Biochemist: The target is an ArnR1-like winged helix-turn-helix domain-containing protein from a Thermoprotei archaeon: MSEGELRFTREEVKILFMLSERPRFIRRLTTKYDVVYRMVVRDIVEIVESPLLKNRKLVRLTDKGREIANMLRIFTERVSESLKT

The starting design is a 93-residue minibinder: EKEFSLQALLDFANAAAGEPSPREFRAVLDFFEVLAEAAKELIEEDSSDGDSGEPSESARQWYRILKSIMRSLRRALERRERRRRRRRRRRRQ

Predicted complex (target, then binder):
Amino acid sequence: MSEGELRFTREEVKILFMLSERPRFIRRLTTKYDVVYRMVVRDIVEIVESPLLKNRKLVRLTDKGREIANMLRIFTERVSESLKT
Amino acid sequence: EKEFSLQALLDFANAAAGEPSPREFRAVLDFFEVLAEAAKELIEEDSSDGDSGEPSESARQWYRILKSIMRSLRRALERRERRRRRRRRRRRQ
Repeated sequence: MSEGELRFTREEVKILFMLSERPRFIRRLTTKYDVVYRMVVRDIVEIVESPLLKNRKLVRLTDKGREIANMLRIFTERVSESLKT
Repeated sequence: EKEFSLQALLDFANAAAGEPSPREFRAVLDFFEVLAEAAKELIEEDSSDGDSGEPSESARQWYRILKSIMRSLRRALERRERRRRRRRRRRRQ
């Protein structure tokens, strides 16, 4: 991945972590909707809209976003294991 | 707004020979602070929905793990700084 694809703001890191648990409606994820839309442009997340329920936008990780979120979680686990010794 | 580099975080985790700088340690601590905040938000959202059970428990477990990591990292940094100060004093004597 390019260096730009591996840089994330504080809010983007939070979004990645929260979505790694499960998909979430955008209003429960963040108040900074522009951050979510920029992550859509980067192909990190996707928005699923319901034609029956306006303003109910579900956000989930793409395959690329899942890969990134997994790397952050693996990093966390490695640091945790290193500190136990 | 501060940004995190995944490459820099992975380099920190994979460094076997180098001594991380205080700036690098602080960046990793800041990263874990962000994750802990995210876990806390998950705990609070699950509670406000009236939905109880496994999602709140998982988020609480992550919060505890992240706080423990931050505590251990702070202690490791303090130990490294004490060692560096002692070495500088010995060389000057």

How does it sit?

Structural biologist: Structures and binding outcomes here are all model predictions, with nothing measured. The binder's F4 and L6 form backbone hydrogen bonds with target F8 and L6. Its three helices cover a hydrophobic face including target V13, F17, L72, F75 and L83, while acids on helix 2 pair with target R10, K14, R22, R24 and R28.

Biochemist: The first trial is L66→F, in helix 3, where leucine grazes target F17 and T76.

Structural biologist: It outperforms the start in silico and becomes the parent, the design to beat. F66 packs against both residues, and binder L35 gains target V13. The larger ring probably fills space that leucine leaves open.

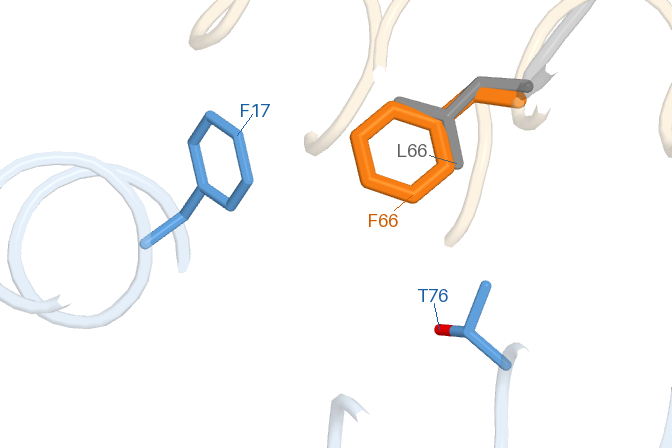
L66→F beside target F17 and T76, with the old side chain gray, the new one orange and target residues blue. The close-ups each come from a single predicted structure, whose polar contacts are dashed; the description keeps to bonds found in a majority of the models.

Biochemist: What about F4→Y, R23→S, D46→L and I69→L? F4 rests on target R10 and V13, R23 has no steady partner, D46 pairs with target R22, and I69 touches target S80.

Structural biologist: The set is predicted to be harmless, and the parent stays. Y4 keeps the backbone bond but loses V13, L46 trades the salt bridge for packing, and L69 still meets S80. That bridge seems dispensable here.

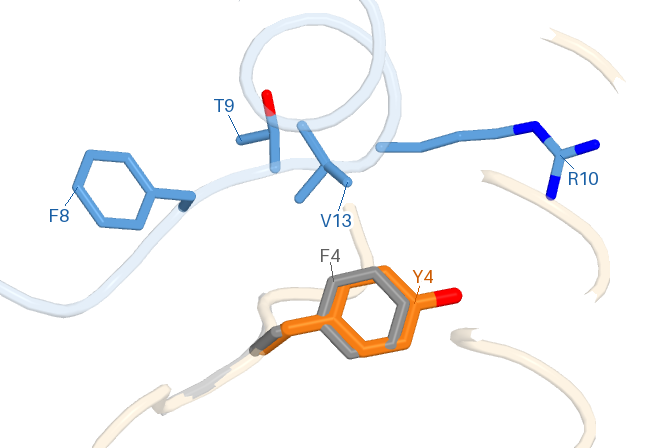
F4→Y with target F8, T9, R10 and V13.

Biochemist: And F66→M, replacing the ring against target F17 and T76?

Structural biologist: That underperforms in silico. Methionine only brushes T76, and binder L35 loses target V13. Like leucine, it apparently cannot fill this space as a broad ring does.

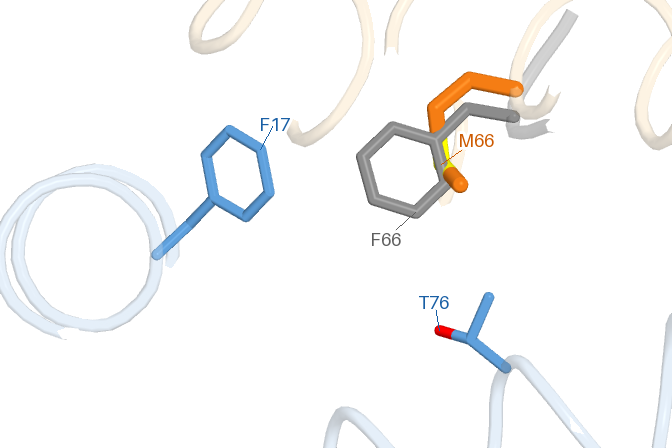
F66→M with target F17 and T76.

Biochemist: Next come S5→R, F32→L, E45→S and S58→E. On the target, S5 skims L6 and R7, F32 covers F75, T76 and V79, E45 pairs with R24 and R28, and S58 hydrogen-bonds to E21.

Structural biologist: Predicted binding is about unchanged, so the parent stands. L32 retains only F75, S45 loses the bridges, and R5 and E58 sit near like charges. New contacts, including binder E37 with target K14, may compensate.

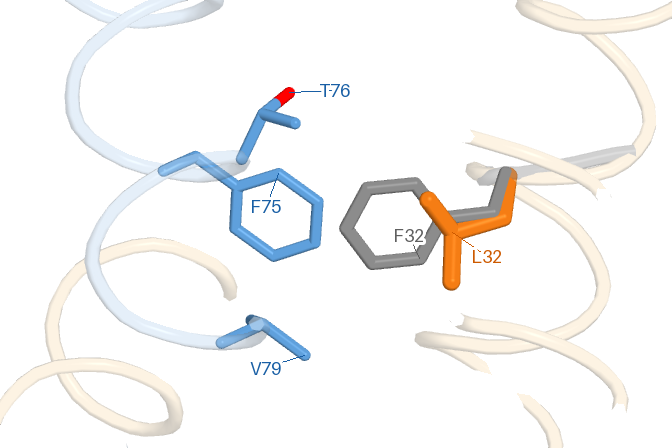
F32→L with target F75, T76 and V79.

Biochemist: Take L9→F, A13→R, E37→D and A59→F. On the target, L9 touches F75, A13 touches F75 and R78, E37 pairs with R10, and A59 barely reaches E21.

Structural biologist: This design is far less likely to bind, by the model. F9 and D37 keep their partners, and F59 adds packing on target F17, E21 and R24. R13 loses F75 and puts positive charge against R78, a plausible cost, though no substitution is isolated.

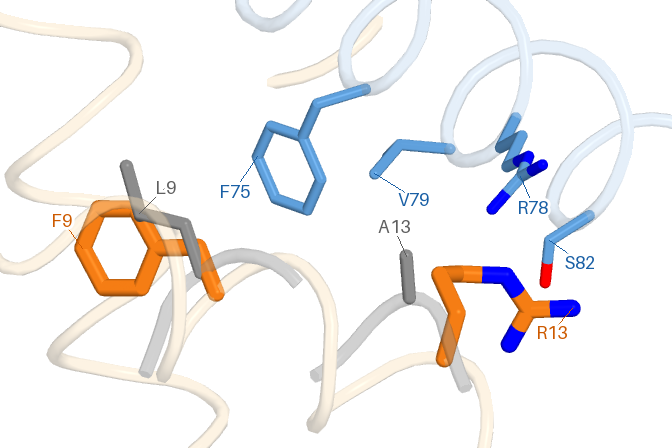
A13→R and L9→F with target F75, R78, V79 and S82.

Biochemist: What of A59→P alone, at that faint contact with target E21?

Structural biologist: It is computed to be neutral and is not kept. Proline hardly touches E21 either, and this early position in helix 3 seems to tolerate its rigid backbone.

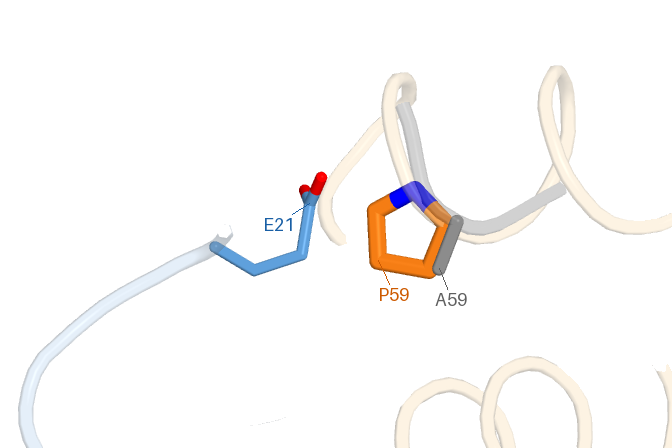
A59→P with target E21.

Biochemist: Now F4→Y, L10→F, E45→D and S72→D. F4 lies on target R10 and V13, L10 has no steady contact, E45 pairs with target R24 and R28, and S72 touches target L83.

Structural biologist: Together they are predicted to be helpful, making this the new parent. Y4 adds target T9, F10 reaches target F75, and D45 and D72 keep their predecessors' partners. Binder L6 also gains target F8 and F75. Fuller hydrophobic coverage may explain it, but the credit belongs to the group.

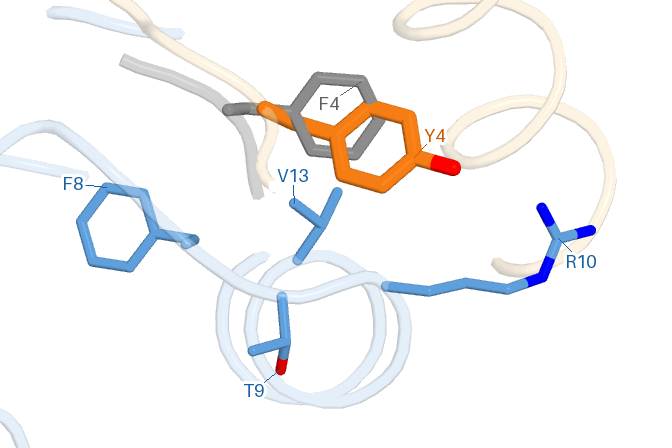
F4→Y with target F8, T9, R10 and V13.

Biochemist: How about E3→A, F31→I, E37→K and F66→L? On the target, E3 grazes R7 and F8, F31 packs against V13 and L72, E37 pairs with R10 and K14, and F66 covers F17 and T76.

Structural biologist: The combination underperforms badly in silico. A3 stays marginal, I31 and K37 have no steady contacts, and L66 merely brushes T76. Removing two rings and placing lysine near positive charges could each contribute.

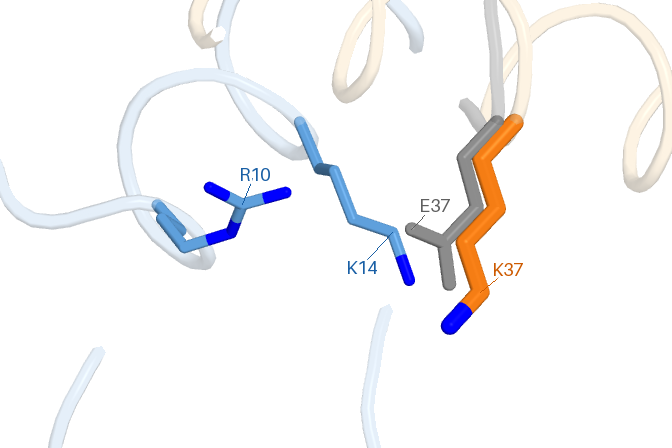
E37→K with target R10 and K14.

Biochemist: Then E1→N, F31→D, E41→F and L73→Y. On the target, E1 touches T9, F31 meets V13 and L72, E41 pairs with K14 and touches M18, and L73 meets L83.

Structural biologist: These are computed to be strongly unfavorable. The model cannot place the binder with confidence, so there are no new contacts to read. An aspartate at a hydrophobic site and the removal of K14's partner at 41 are both suspects.

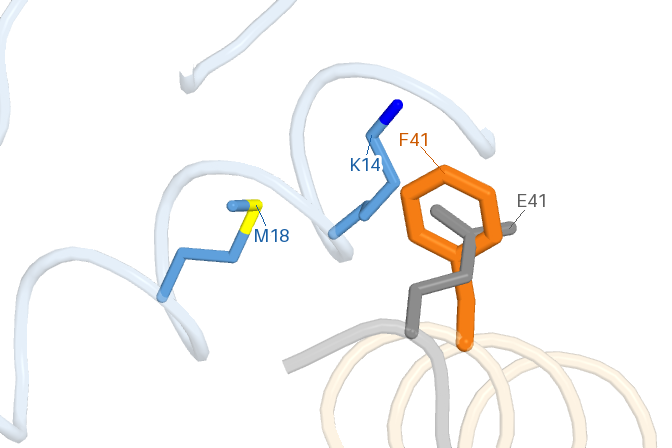
E41→F with target K14 and M18.

Biochemist: Consider Y4→H, F32→H, A38→V and D49→E. On the target, Y4 covers T9, R10 and V13, F32 covers T76 and V79, A38 meets K14 and F17, and D49 pairs with R28.

Structural biologist: The model rates this less likely to bind than the parent. H4 keeps only the backbone bond, H32 loses V79, V38 keeps its partners, and E49 switches to target R22 and R24. The smaller, more polar histidines may cover the surface less well.

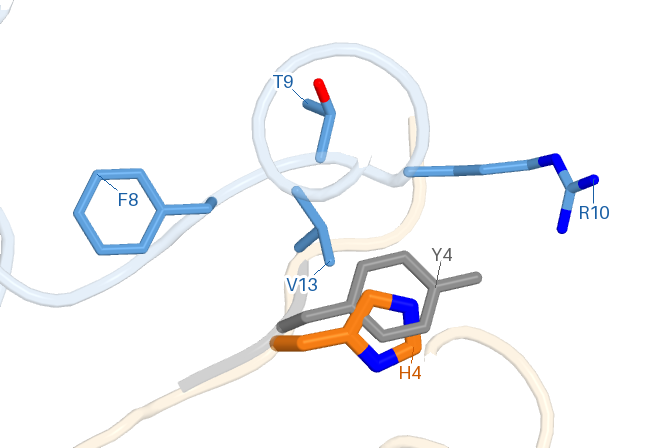
Y4→H with target F8, T9, R10 and V13.

Biochemist: And A17→N, in a loop with no steady target contact?

Structural biologist: It is predicted to be harmless, leaving the parent in place. Asparagine finds no partner either, which presumably explains the indifference.

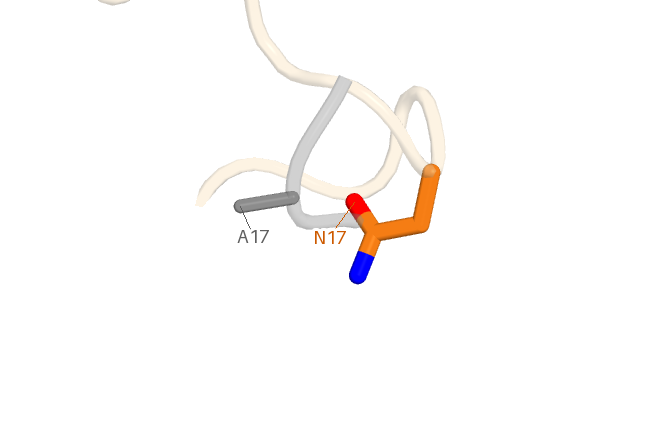
A17→N, with the old binder laid onto the new pose and no target residue close enough to draw.

Biochemist: Next are Y4→W, A13→D, P55→E and A59→K. On the target, Y4 lies against T9, R10 and V13, A13 against R78 and V79, P55 against R22, and A59 just reaches E21.

Structural biologist: They are predicted to be harmful. W4 preserves the contacts, but D13 loses V79, E55 loses R22, and K59 approaches the like-charged target R24. Both charges tried at 13 come with lost hydrophobic packing, suggesting alanine suits it, though neither is tested alone.

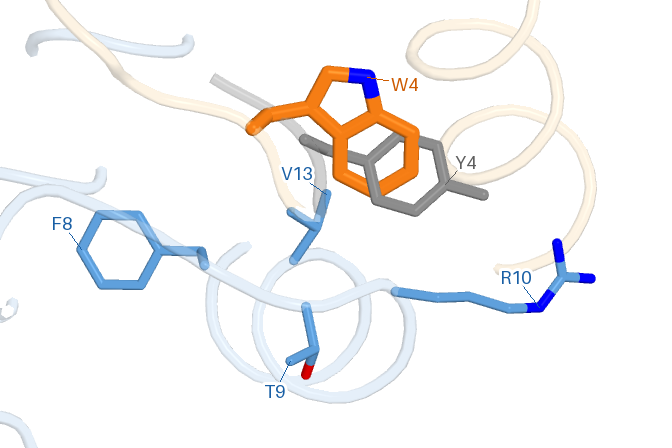
Y4→W with target F8, T9, R10 and V13.

Biochemist: What does D49→E do by itself, given the salt bridge to target R28?

Structural biologist: In silico it performs about like the parent, which stays. Glutamate keeps that bridge and adds packing on R28, so either acid appears to serve.

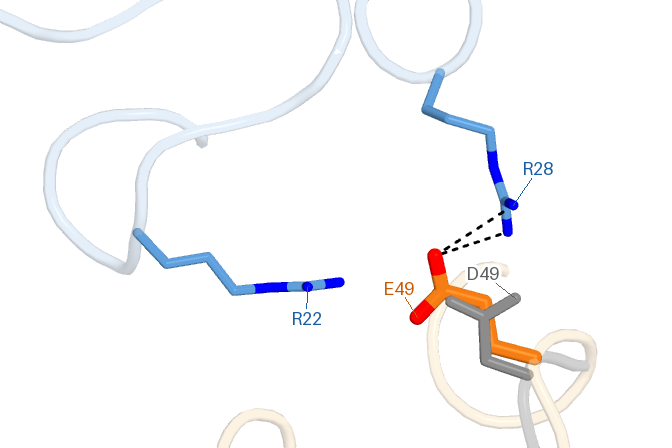
D49→E with target R22 and R28.

Biochemist: And L73→M, against target L83?

Structural biologist: The computed effect is negligible, so it is not adopted. Methionine still packs on L83, suggesting this contact accepts another flexible hydrophobic chain.

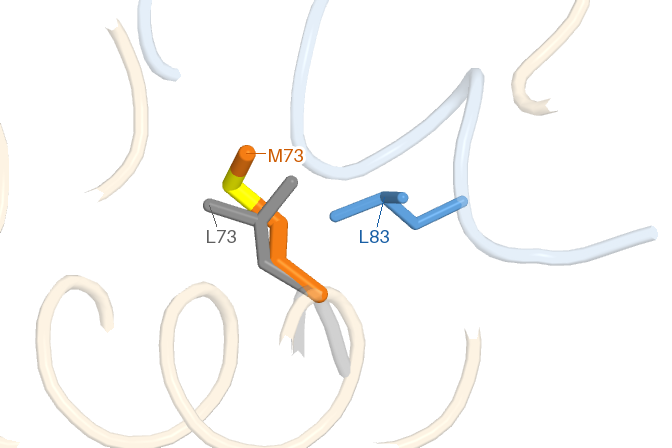
L73→M with target L83.

Biochemist: How does F12→Y fare, where the ring covers target V79 and L83?

Structural biologist: It is about as likely to bind, by the model, and the parent remains. Tyrosine keeps both contacts, with no evident gain from its hydroxyl.

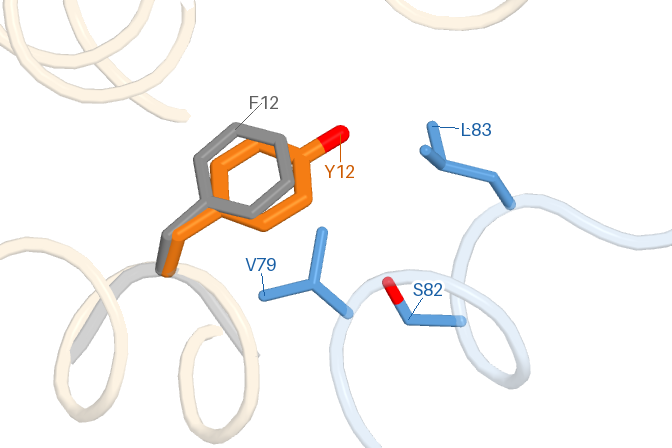
F12→Y with target V79, S82 and L83.

Biochemist: Take L6→Y, F32→V, E37→M and E41→D. Binder L6 nestles among target L6, F8, M71, L72 and F75. F32 covers target T76 and V79, E37 pairs with target R10 and K14, and E41 with K14.

Structural biologist: The set is predicted to be very harmful. Y6 trades F75 for target I68, V32 loses steady contact, and M37 only packs on R10. D41 pairs with R10, so neither position now bridges to K14. Lost packing and lost charge pairing may both matter.

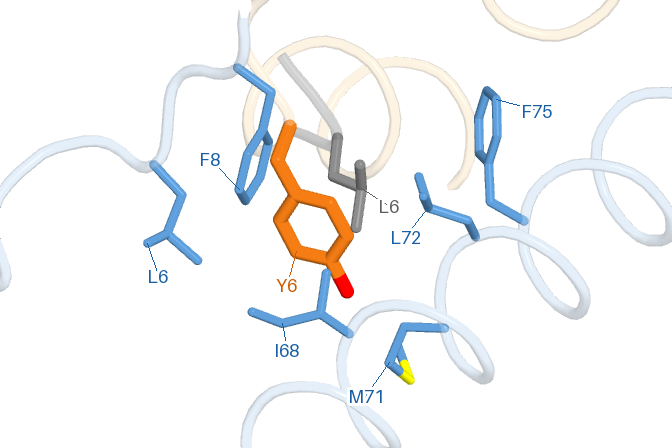
L6→Y with target L6, F8, I68, M71, L72 and F75.

Biochemist: And A39→L, where alanine sits against target F17?

Structural biologist: That substitution alone is computed to be highly unfavorable. Leucine still touches F17, but binder A38 loses it, and the bridges from E37 to target K14 and D45 to target R24 disappear. The extra bulk probably pushes helix 2 out of position.

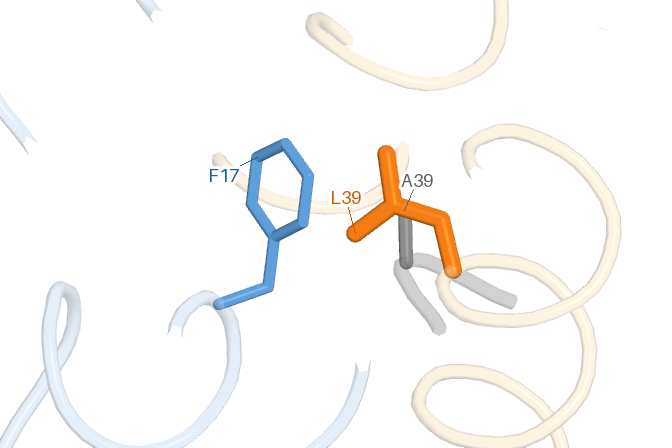
A39→L with target F17.

Biochemist: Which design comes out best overall?

Structural biologist: The one carrying L66→F, F4→Y, L10→F, E45→D and S72→D. It outperforms the start in silico, with a confidently predicted interface: EKEYSLQALFDFANAAAGEPSPREFRAVLDFFEVLAEAAKELIEDDSSDGDSGEPSESARQWYRIFKSIMRDLRRALERRERRRRRRRRRRRQ

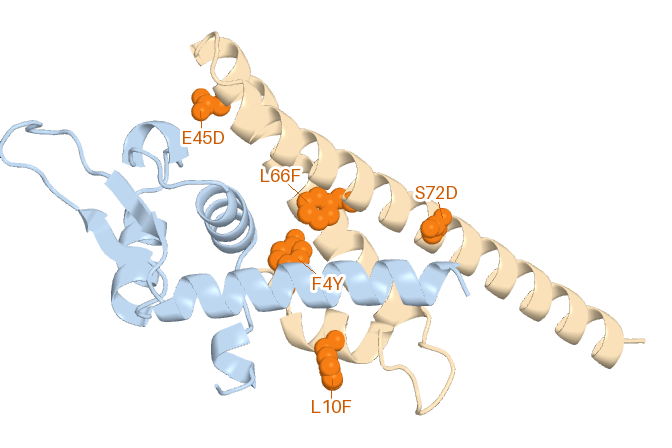
The whole final complex, with the target pale blue, the binder pale orange and side chains that differ from the start as orange spheres.

Biochemist: So what does this target want from a binder?

Structural biologist: The predictions favor a close hydrophobic fit bordered by acids. The clearest evidence is around target F17, which suits phenylalanine at binder 66 and a small alanine at 39.

Grouped trials more tentatively favor leucine at 6, alanine at 13, and rings at 4, 10 and 31, covering target F8, V13, L72, F75 and V79, with backbone hydrogen bonds from 4 and 6. They also favor a sizeable hydrophobe at 32 and glutamates at 37 and 41 facing target R10 and K14. There is latitude for either acid at 49, phenylalanine or tyrosine at 12, and leucine or methionine at 73.

The predictions argue against bulk at 39, leucine or methionine at 66 and, less certainly, charges at 13 or 31 and positive side chains facing the target's basic residues.